The target is an HNH domain-containing protein from Alphaproteobacteria.

Target sequence: MAGKGIDVITTFCCMPKINVRYTVASKEQRDQRRNYYHDVVRKQFASHLATHHAEKLRILGIPEEQITIMRDRGEGPEGYNIHHKIPLHAGGTNDFSNLILMRADLHCHLHRFVDAKILGLKVGKSRDVVLPFLEGEVCFMQPWKQPGWNPNAPLPVPPSSCWG

Starting binder: MSIREQILETLAEMIGVNPSKYDADNNNDLLRLAMILSRRGVYILSYNDDDDDDDDRSYRIPLLEFLAFLLEDGEENEETFSEFLKALRRRR

Folding the sequences together gives this model.
Amino acid sequence: MAGKGIDVITTFCCMPKINVRYTVASKEQRDQRRNYYHDVVRKQFASHLATHHAEKLRILGIPEEQITIMRDRGEGPEGYNIHHKIPLHAGGTNDFSNLILMRADLHCHLHRFVDAKILGLKVGKSRDVVLPFLEGEVCFMQPWKQPGWNPNAPLPVPPSSCWG
Amino acid sequence: MSIREQILETLAEMIGVNPSKYDADNNNDLLRLAMILSRRGVYILSYNDDDDDDDDRSYRIPLLEFLAFLLEDGEENEETFSEFLKALRRRR
């Protein structure tokens, strides 16, 4: 527990945000979109990233061998997840504009952030929540607009407290 | 009593400290109490039946992280604060 939670808190508290009217989609719709994502779209997006955004993948430090596998087989790179900017749980789509490649550890913490905001929200109900603003198709850990952040670096130590 | 004051009293009760020594409108006071409980292993279990990348899991969110995320939204999110208070009262 020792320091990792603090670093994650500071990272998300300092990220640019967007107001979202979060409406929980029916389980049937979410399951249909999730199945189609896994059957079709995930591979297409991974190949798309390797074909059209290879330089960004190299900046992340993804080996050429993995970039080739992404392009040819549609397999996502090790240590990364593809995230829906508007979650499927919220009725988000599988459009590439709603997808972003993200480190798996950051993705896990992002889900915790979202889950805290929507605690207790039931199917068909809405809540106005403030979520991180994610831009582009490749996430470099910090808001990529933030000055001084090196996209090839490990998750930086966040600036001093966002707690107050 | 405000929702923030109810959260403060609940946190203080769980720790065993006097809530009158803390200010419910001071985010750092609430976060300090949540940190103590997090170090004792207190967490909120999230409802995660939809994971973007095939990872369909419940998350154990340490209390410090949970509260920090809520406090970022401020008072406008009274519904979320109320759900947090319910979850606190259930205690793990």
């Amino acid at each position: 527990m020792a320091g990792k939670g603090i670093d994650v808190i500071t990272t998300f508290c300092c990220m640019p945000k967007i107001n979202v009217r979060y409406t929980v989609a029916s389980k049937e719709q979410r399951d249909q979109r999730r199945n189609y994502y896994h059957d079709v779209v995930r591979k297409q997006f991974a190949s798309h990233l390797a074909t059209h955004h290879a330089e960004k993948l190299r900046i992340l430090g993804i080996p050429e061998e993995q970039i080739t596998i992404m392009r040819d087989r549609g397999e996502g790179p090790e240590g990364y997840n593809i995230h829906h900017k508007i979650p499927l749980h919220a009725g988000g789509t599988n459009d590439f504009s709603n997808l972003i490649l993200m480190r798996a550890d950051l993705h896990c913490h992002l889900h915790r952030f979202v889950d805290a905001k929507i605690l207790g929200l039931k199917v068909g109900k809405s809540r106005d929540v403030v979520l991180p603003f994610l831009e582009g198709e490749v996430c470099f850990m910090q808001p990529w607009k933030q000055p001084g952040w090196n996209p090839n670096a490990p998750l930086p130590v966040p600036p001093s407290s966002c707690w107050g | 009593m405000s929702i923030r004051e109810q959260i403060l009293e609940t946190l203080a009760e769980m720790i065993g400290v006097n809530p009158s020594k803390y200010d419910a409108d001071n985010n750092n006071d609430l976060l300090r109490l949540a940190m103590i409980l997090s170090r004792r292993g207190v967490y909120i279990l999230s409802y995660n039946d939809d994971d973007d990348d095939d990872d369909d899991r419940s998350y154990r969110i340490p209390l410090l992280e949970f509260l920090a995320f809520l406090l970022e939204d401020g008072e406008e999110n009274e519904e979320t604060f109320s759900e947090f208070l319910k979850a606190l009262r259930r205690r793990r």

All structures and outcomes here come from prediction, and none reflects a measured affinity.

## Variant 1

Q: What do L70->I and E72->D do in the binder's third helix?

A: The modelled interface improves. I70 rests on target A116, as leucine did. The shorter D72 keeps the salt bridge to target K17 but leaves C13, while binder E65 gains contact with target V8. Both changes preserve the chemistry and may simply adjust the fit, though neither can be credited alone. This becomes the running best.

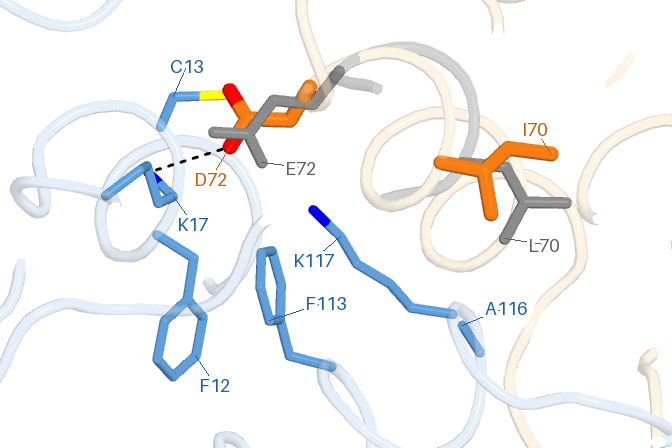
L70->I and E72->D near target C13, K17 and A116, with old side chains gray, new ones orange and target residues blue. Here and below, any dashes link polar atoms that lie close in one sampled model; only those that persist from model to model count as bonds in the text.

## Variant 2

Q: What follows from E65->M, in the same helix?

A: The modelled interface holds about level. Methionine keeps glutamate's contacts with target V8 and I9 and adds R112. Hydrogen bonds appear elsewhere, but binder F69 loses target V8. The position seems not to require a charge. The running best stays.

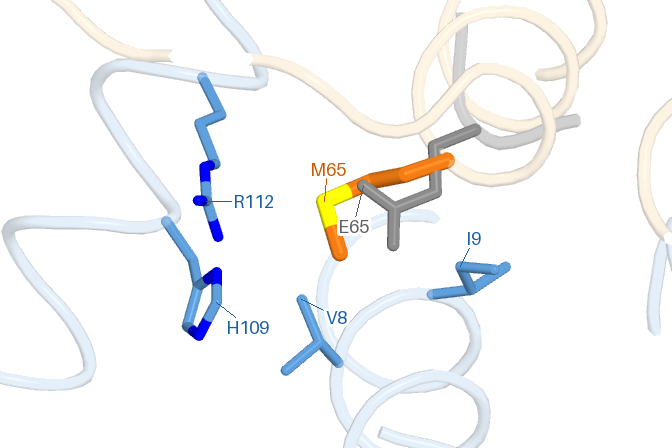
E65->M beside target V8, I9 and R112.

## Variant 3

Q: How do F66->I and F69->L fare together?

A: The modelled interface deteriorates sharply. I66 still meets target A116 and L119. L69 retains V8, I9, F113 and A116 and gains a backbone hydrogen bond to K117, but loses R112. The binder shifts, and its L64, I70 and D72 lose contacts, including the salt bridge to target K17. Smaller side chains probably seat the helix less well than the rings did. Neither change is kept.

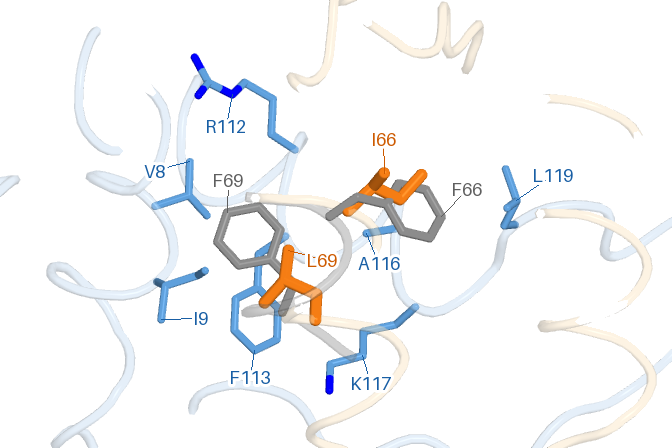
F66->I and F69->L among target V8, I9, R112, F113, A116 and L119.

## Variant 4

Q: What about S46->R in the binder's first strand, with R57->I in a loop?

A: There is a large deterioration in the modelled interface. R46 replaces serine's hydrogen bond to target D115 with a salt bridge, and position 57 has no lasting target contact either way. These contacts do not explain the setback, and the pair is dropped.

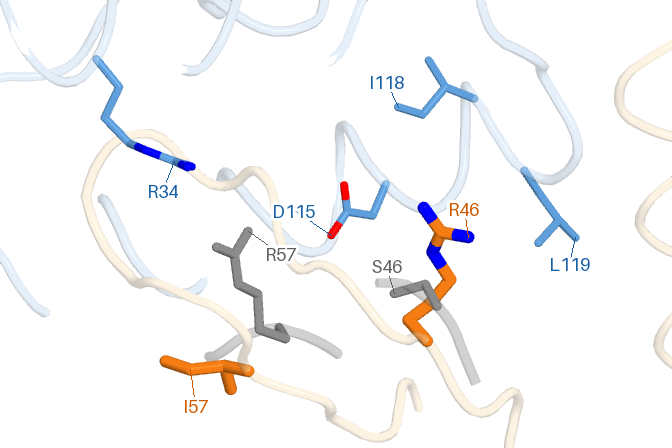
S46->R and R57->I, with target R34, D115, I118 and L119.

## Variant 5

Q: What happens with N48->D in a loop and L64->E in the third helix?

A: The modelled interface deteriorates. L64 lay against target I9 and W149, whereas glutamate only brushes I9. D48 gives up asparagine's faint contacts with target H111 and D115, and binder Y59 also loses H111. A charge probably suits the hydrophobic patch at I9 poorly, though either change could contribute. Both are discarded.

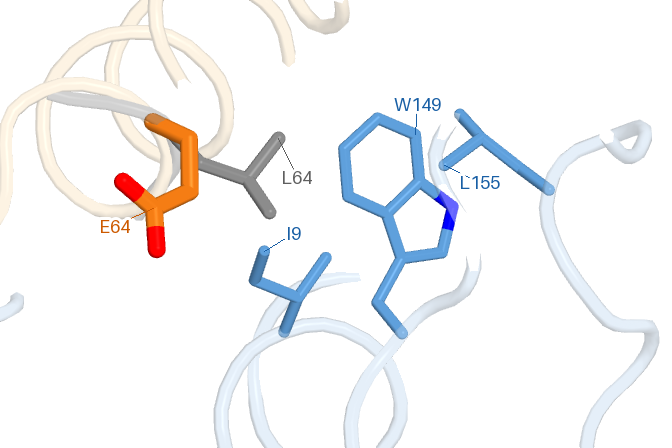
L64->E near target I9, W149 and L155.

## Variant 6

Q: How does the binder take L31->Y in its second helix, with E65->R?

A: The modelled interface deteriorates badly. Y31 loses leucine's marginal contact with target L155. R65 leaves target V8 and I9 and merely grazes H109 and L155. The binder moves, gaining loop contacts while its S46, Y59 and F69 lose some. Since glutamate and methionine both reached V8 and I9, losing that packing may matter, but Y31 could share the blame. The running best stands.

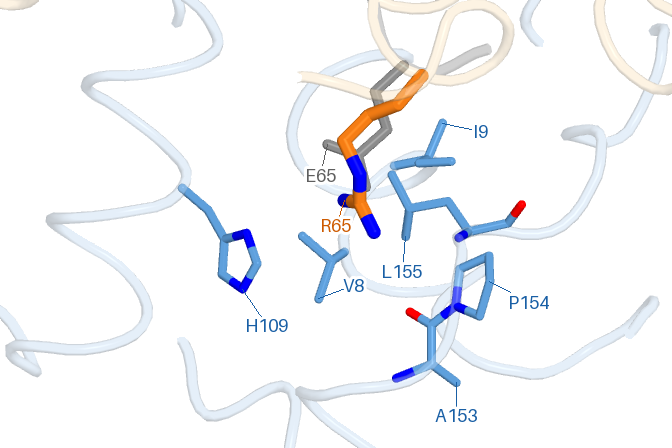
E65->R with target V8, I9, H109 and L155.

## Variant 7

Q: What is the effect of E79->H in the binder's fourth helix?

A: This change makes the modelled interface deteriorate. Histidine still touches target R127 but lacks glutamate's salt bridge to it. A new contact between binder T80 and target K117 apparently cannot replace the charge pairing. E79 stays.

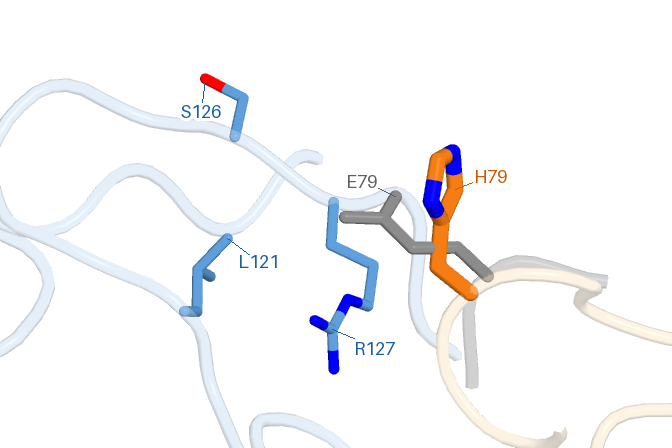
E79->H beside target L121, S126 and R127.

## Variant 8

Q: What does L64->F do on its own?

A: The modelled interface deteriorates. Phenylalanine keeps leucine's contact with target I9 but loses W149. Both side chains are hydrophobic, so shape probably matters here too, with branched leucine fitting better than a flat ring. Leucine is retained.

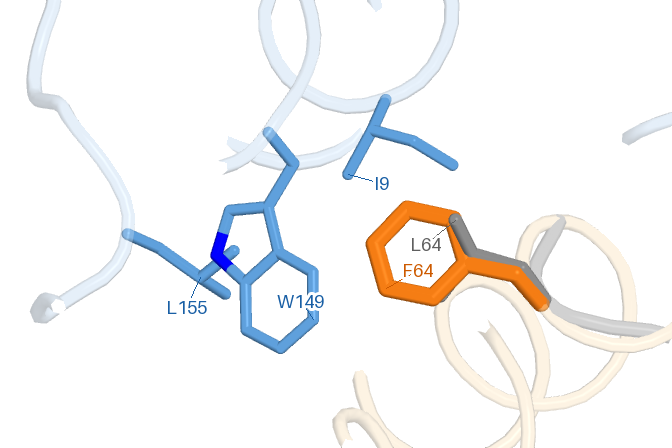
L64->F near target I9, W149 and L155.

## Variant 9

Q: What comes of D73->F in the third helix?

A: The result is a deterioration of the modelled interface. Aspartate touched target V130 and formed a salt bridge with K117; phenylalanine lies against C13 instead. Binder N77 and T80 gain contacts, while Y59 and L64 lose some. An acid seems the better neighbor for the target's lysine, and D73 remains.

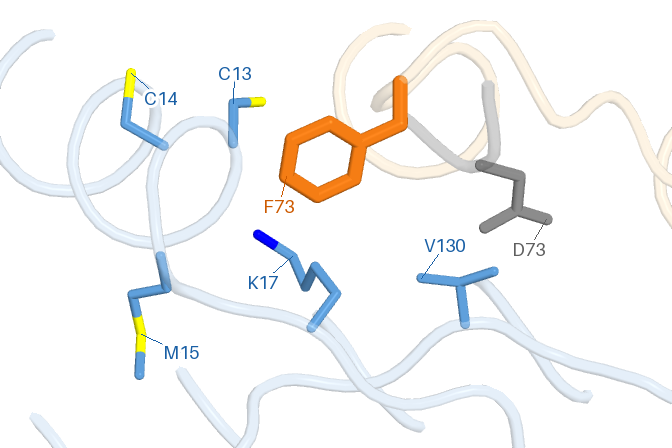
D73->F near target C13, K17 and V130, with the old binder laid onto the new pose.

## Variant 10

Q: How do F66->L and A68->L work out?

A: Together they cause the modelled interface to deteriorate. L66 keeps target A116 but loses L119, and L68 touches I9 as alanine did. The binder shifts, gaining backbone hydrogen bonds but losing packing from its Y59, L64 and E65. Less bulk at 66 or more at 68 may unsettle the helix. Neither is carried forward.

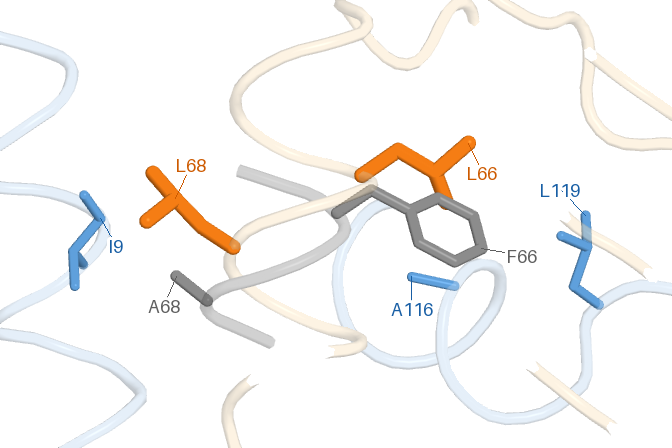
F66->L and A68->L beside target I9, A116 and L119.

## Variant 11

Q: What results from S38->Q in the second helix and D53->S in the acidic loop?

A: The modelled interface deteriorates. Position 38 makes no consistent target contact before or after. D53 touched target N81 and hydrogen-bonded to the backbone of I82, while serine only skims R34. Binder I61 gains target D115 and Y59 loses H111. The lost loop anchor is a plausible cause, though it is not tested alone. The pair is set aside.

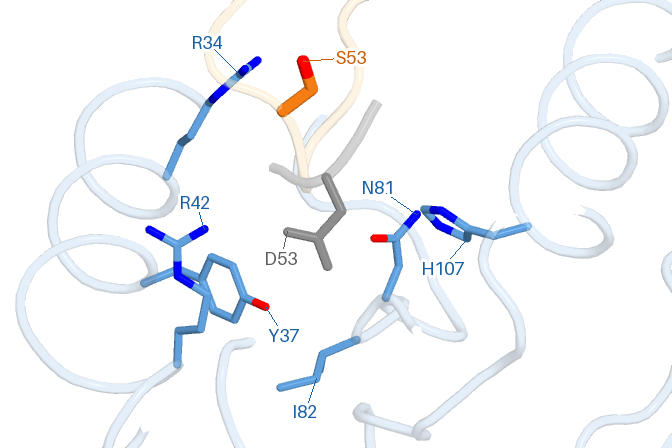
D53->S near target R34, N81 and I82.

## Variant 12

Q: What do D49->W and D52->W do in that loop?

A: With both tryptophans, the modelled interface deteriorates. D49 had a salt bridge to target R30 and a backbone hydrogen bond to R34; W49 has only glancing contact with R30 and L121. Position 52 moves from target Y37 to P87 and H89. Bulky rings may be poor substitutes for polar contacts on this surface. The running best is unchanged.

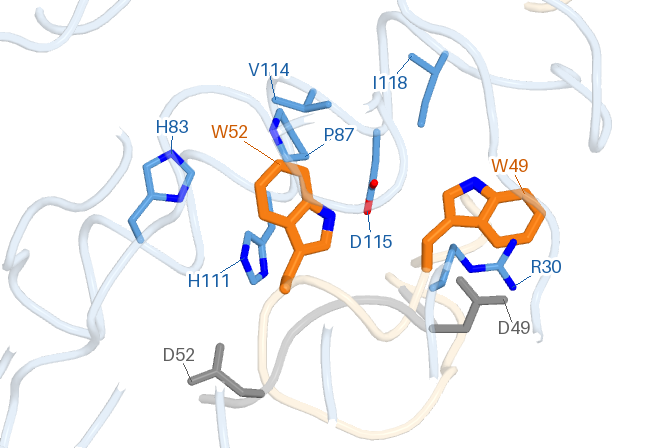
D49->W and D52->W near target R30, H83 and P87, with the old binder laid onto the new pose.

## Variant 13

Q: And L64->S?

A: The modelled interface deteriorates. Small, polar serine loses target W149 and scarcely reaches I9. Glutamate, phenylalanine and serine all lose W149, suggesting that leucine's value lies in touching both target residues. L64 stays.

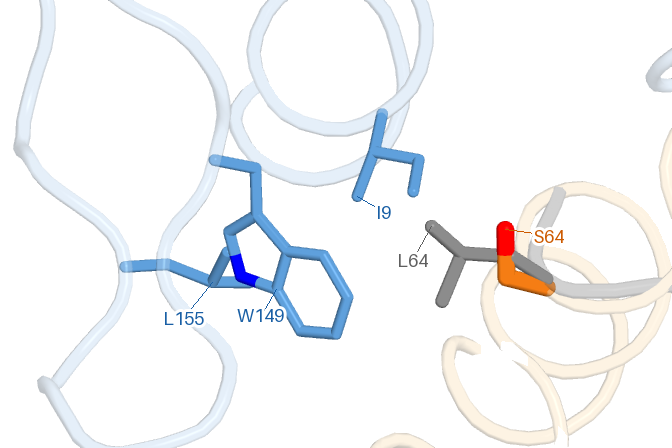
L64->S near target I9, W149 and L155.

## Variant 14

Q: What happens with the loop changes N48->S and D49->S?

A: They bring an improvement in the modelled interface. S48 lightly touches target H89 and D115, where asparagine brushed H111 and D115. S49 gives up R30 and R34, instead resting on target H89 and hydrogen-bonding to H111 and D115. The binder shifts: its D50 and D51 gain contacts, while S46 loses target D115 and Y59 loses H111.

A small, neutral hydroxyl can approach target D115 without aspartate's repulsion or tryptophan's bulk, which may explain the gain, though S48 could contribute. This is the new running best.

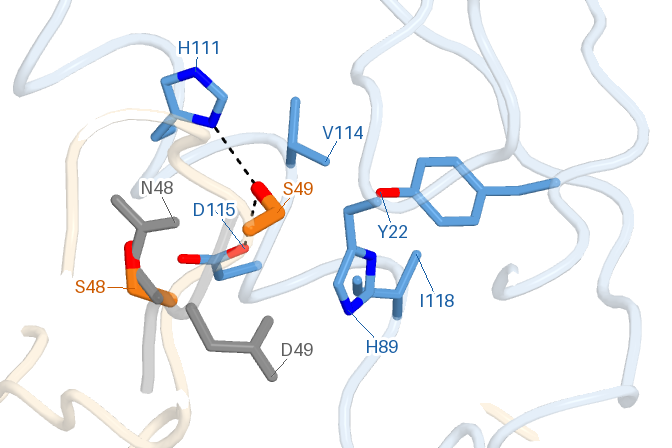
N48->S and D49->S near target H89, H111 and D115, with the old binder laid onto the new pose.

## Variant 15

Q: What does Y47->K do in the binder's first strand?

A: The modelled interface improves. Lysine, like tyrosine, makes only slight contact with target D115. However, target R30 gains hydrogen bonds from the backbones of binder S49 and D50, and a salt bridge with D51. The benefit seems indirect, perhaps through repositioning of the loop. The change is kept.

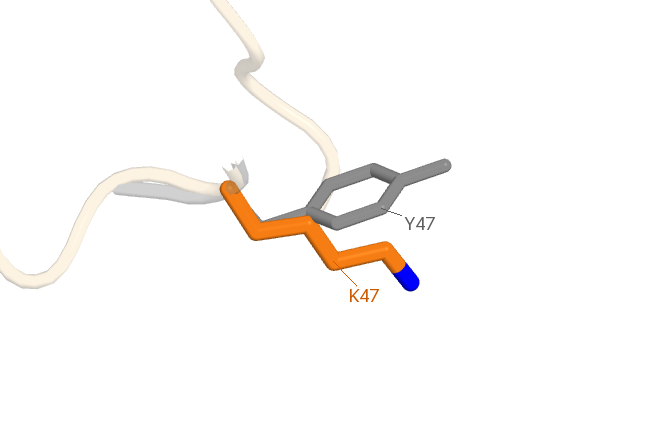
Y47->K, with no target residue close enough to be drawn.

## The overall best

Variant 15 is the best design, carrying Y47->K, N48->S, D49->S, L70->I and E72->D. Its modelled interface is greatly improved over the start and is predicted with confidence.

Final binder: MSIREQILETLAEMIGVNPSKYDADNNNDLLRLAMILSRRGVYILSKSSDDDDDDDRSYRIPLLEFLAFILDDGEENEETFSEFLKALRRRR

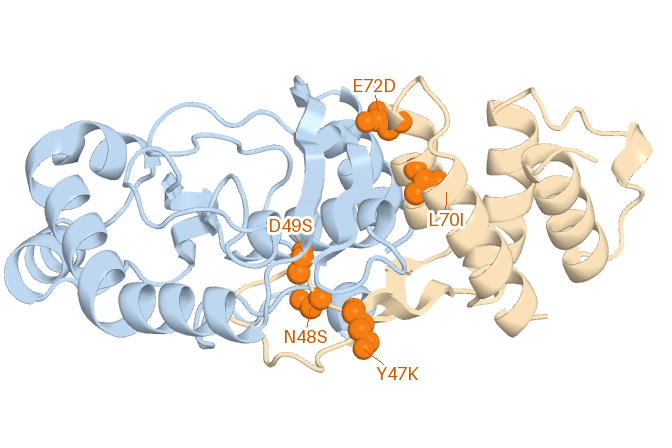
The final complex, with the target pale blue, the binder pale orange and changed side chains as orange spheres.

## What this target wants

The predictions favor a hydrophobic helix face against target V8, I9, F113, A116 and L119: leucine at binder position 64, phenylalanines at 66 and 69, alanine at 68 and isoleucine at 70. Binder Y59 and I61 cover target R112. Around this core they favor acids facing basic residues, with binder D72 meeting target K17 and K117, D73 meeting K117, and E79 meeting R127.

They also favor a polar binder loop, preceded by K47. Its S49 hydrogen-bonds to target H111 and D115, D51 pairs with R30, and D55 pairs with K27, R30 and R34, despite lying near the like-charged D31.

The predictions argue against replacing binder L64 or removing the acids at 73 and 79. On the evidence of paired changes only, they also discourage shrinking the phenylalanines, placing arginine at 46 or 65, swapping D53 for serine, or putting tryptophans in the loop.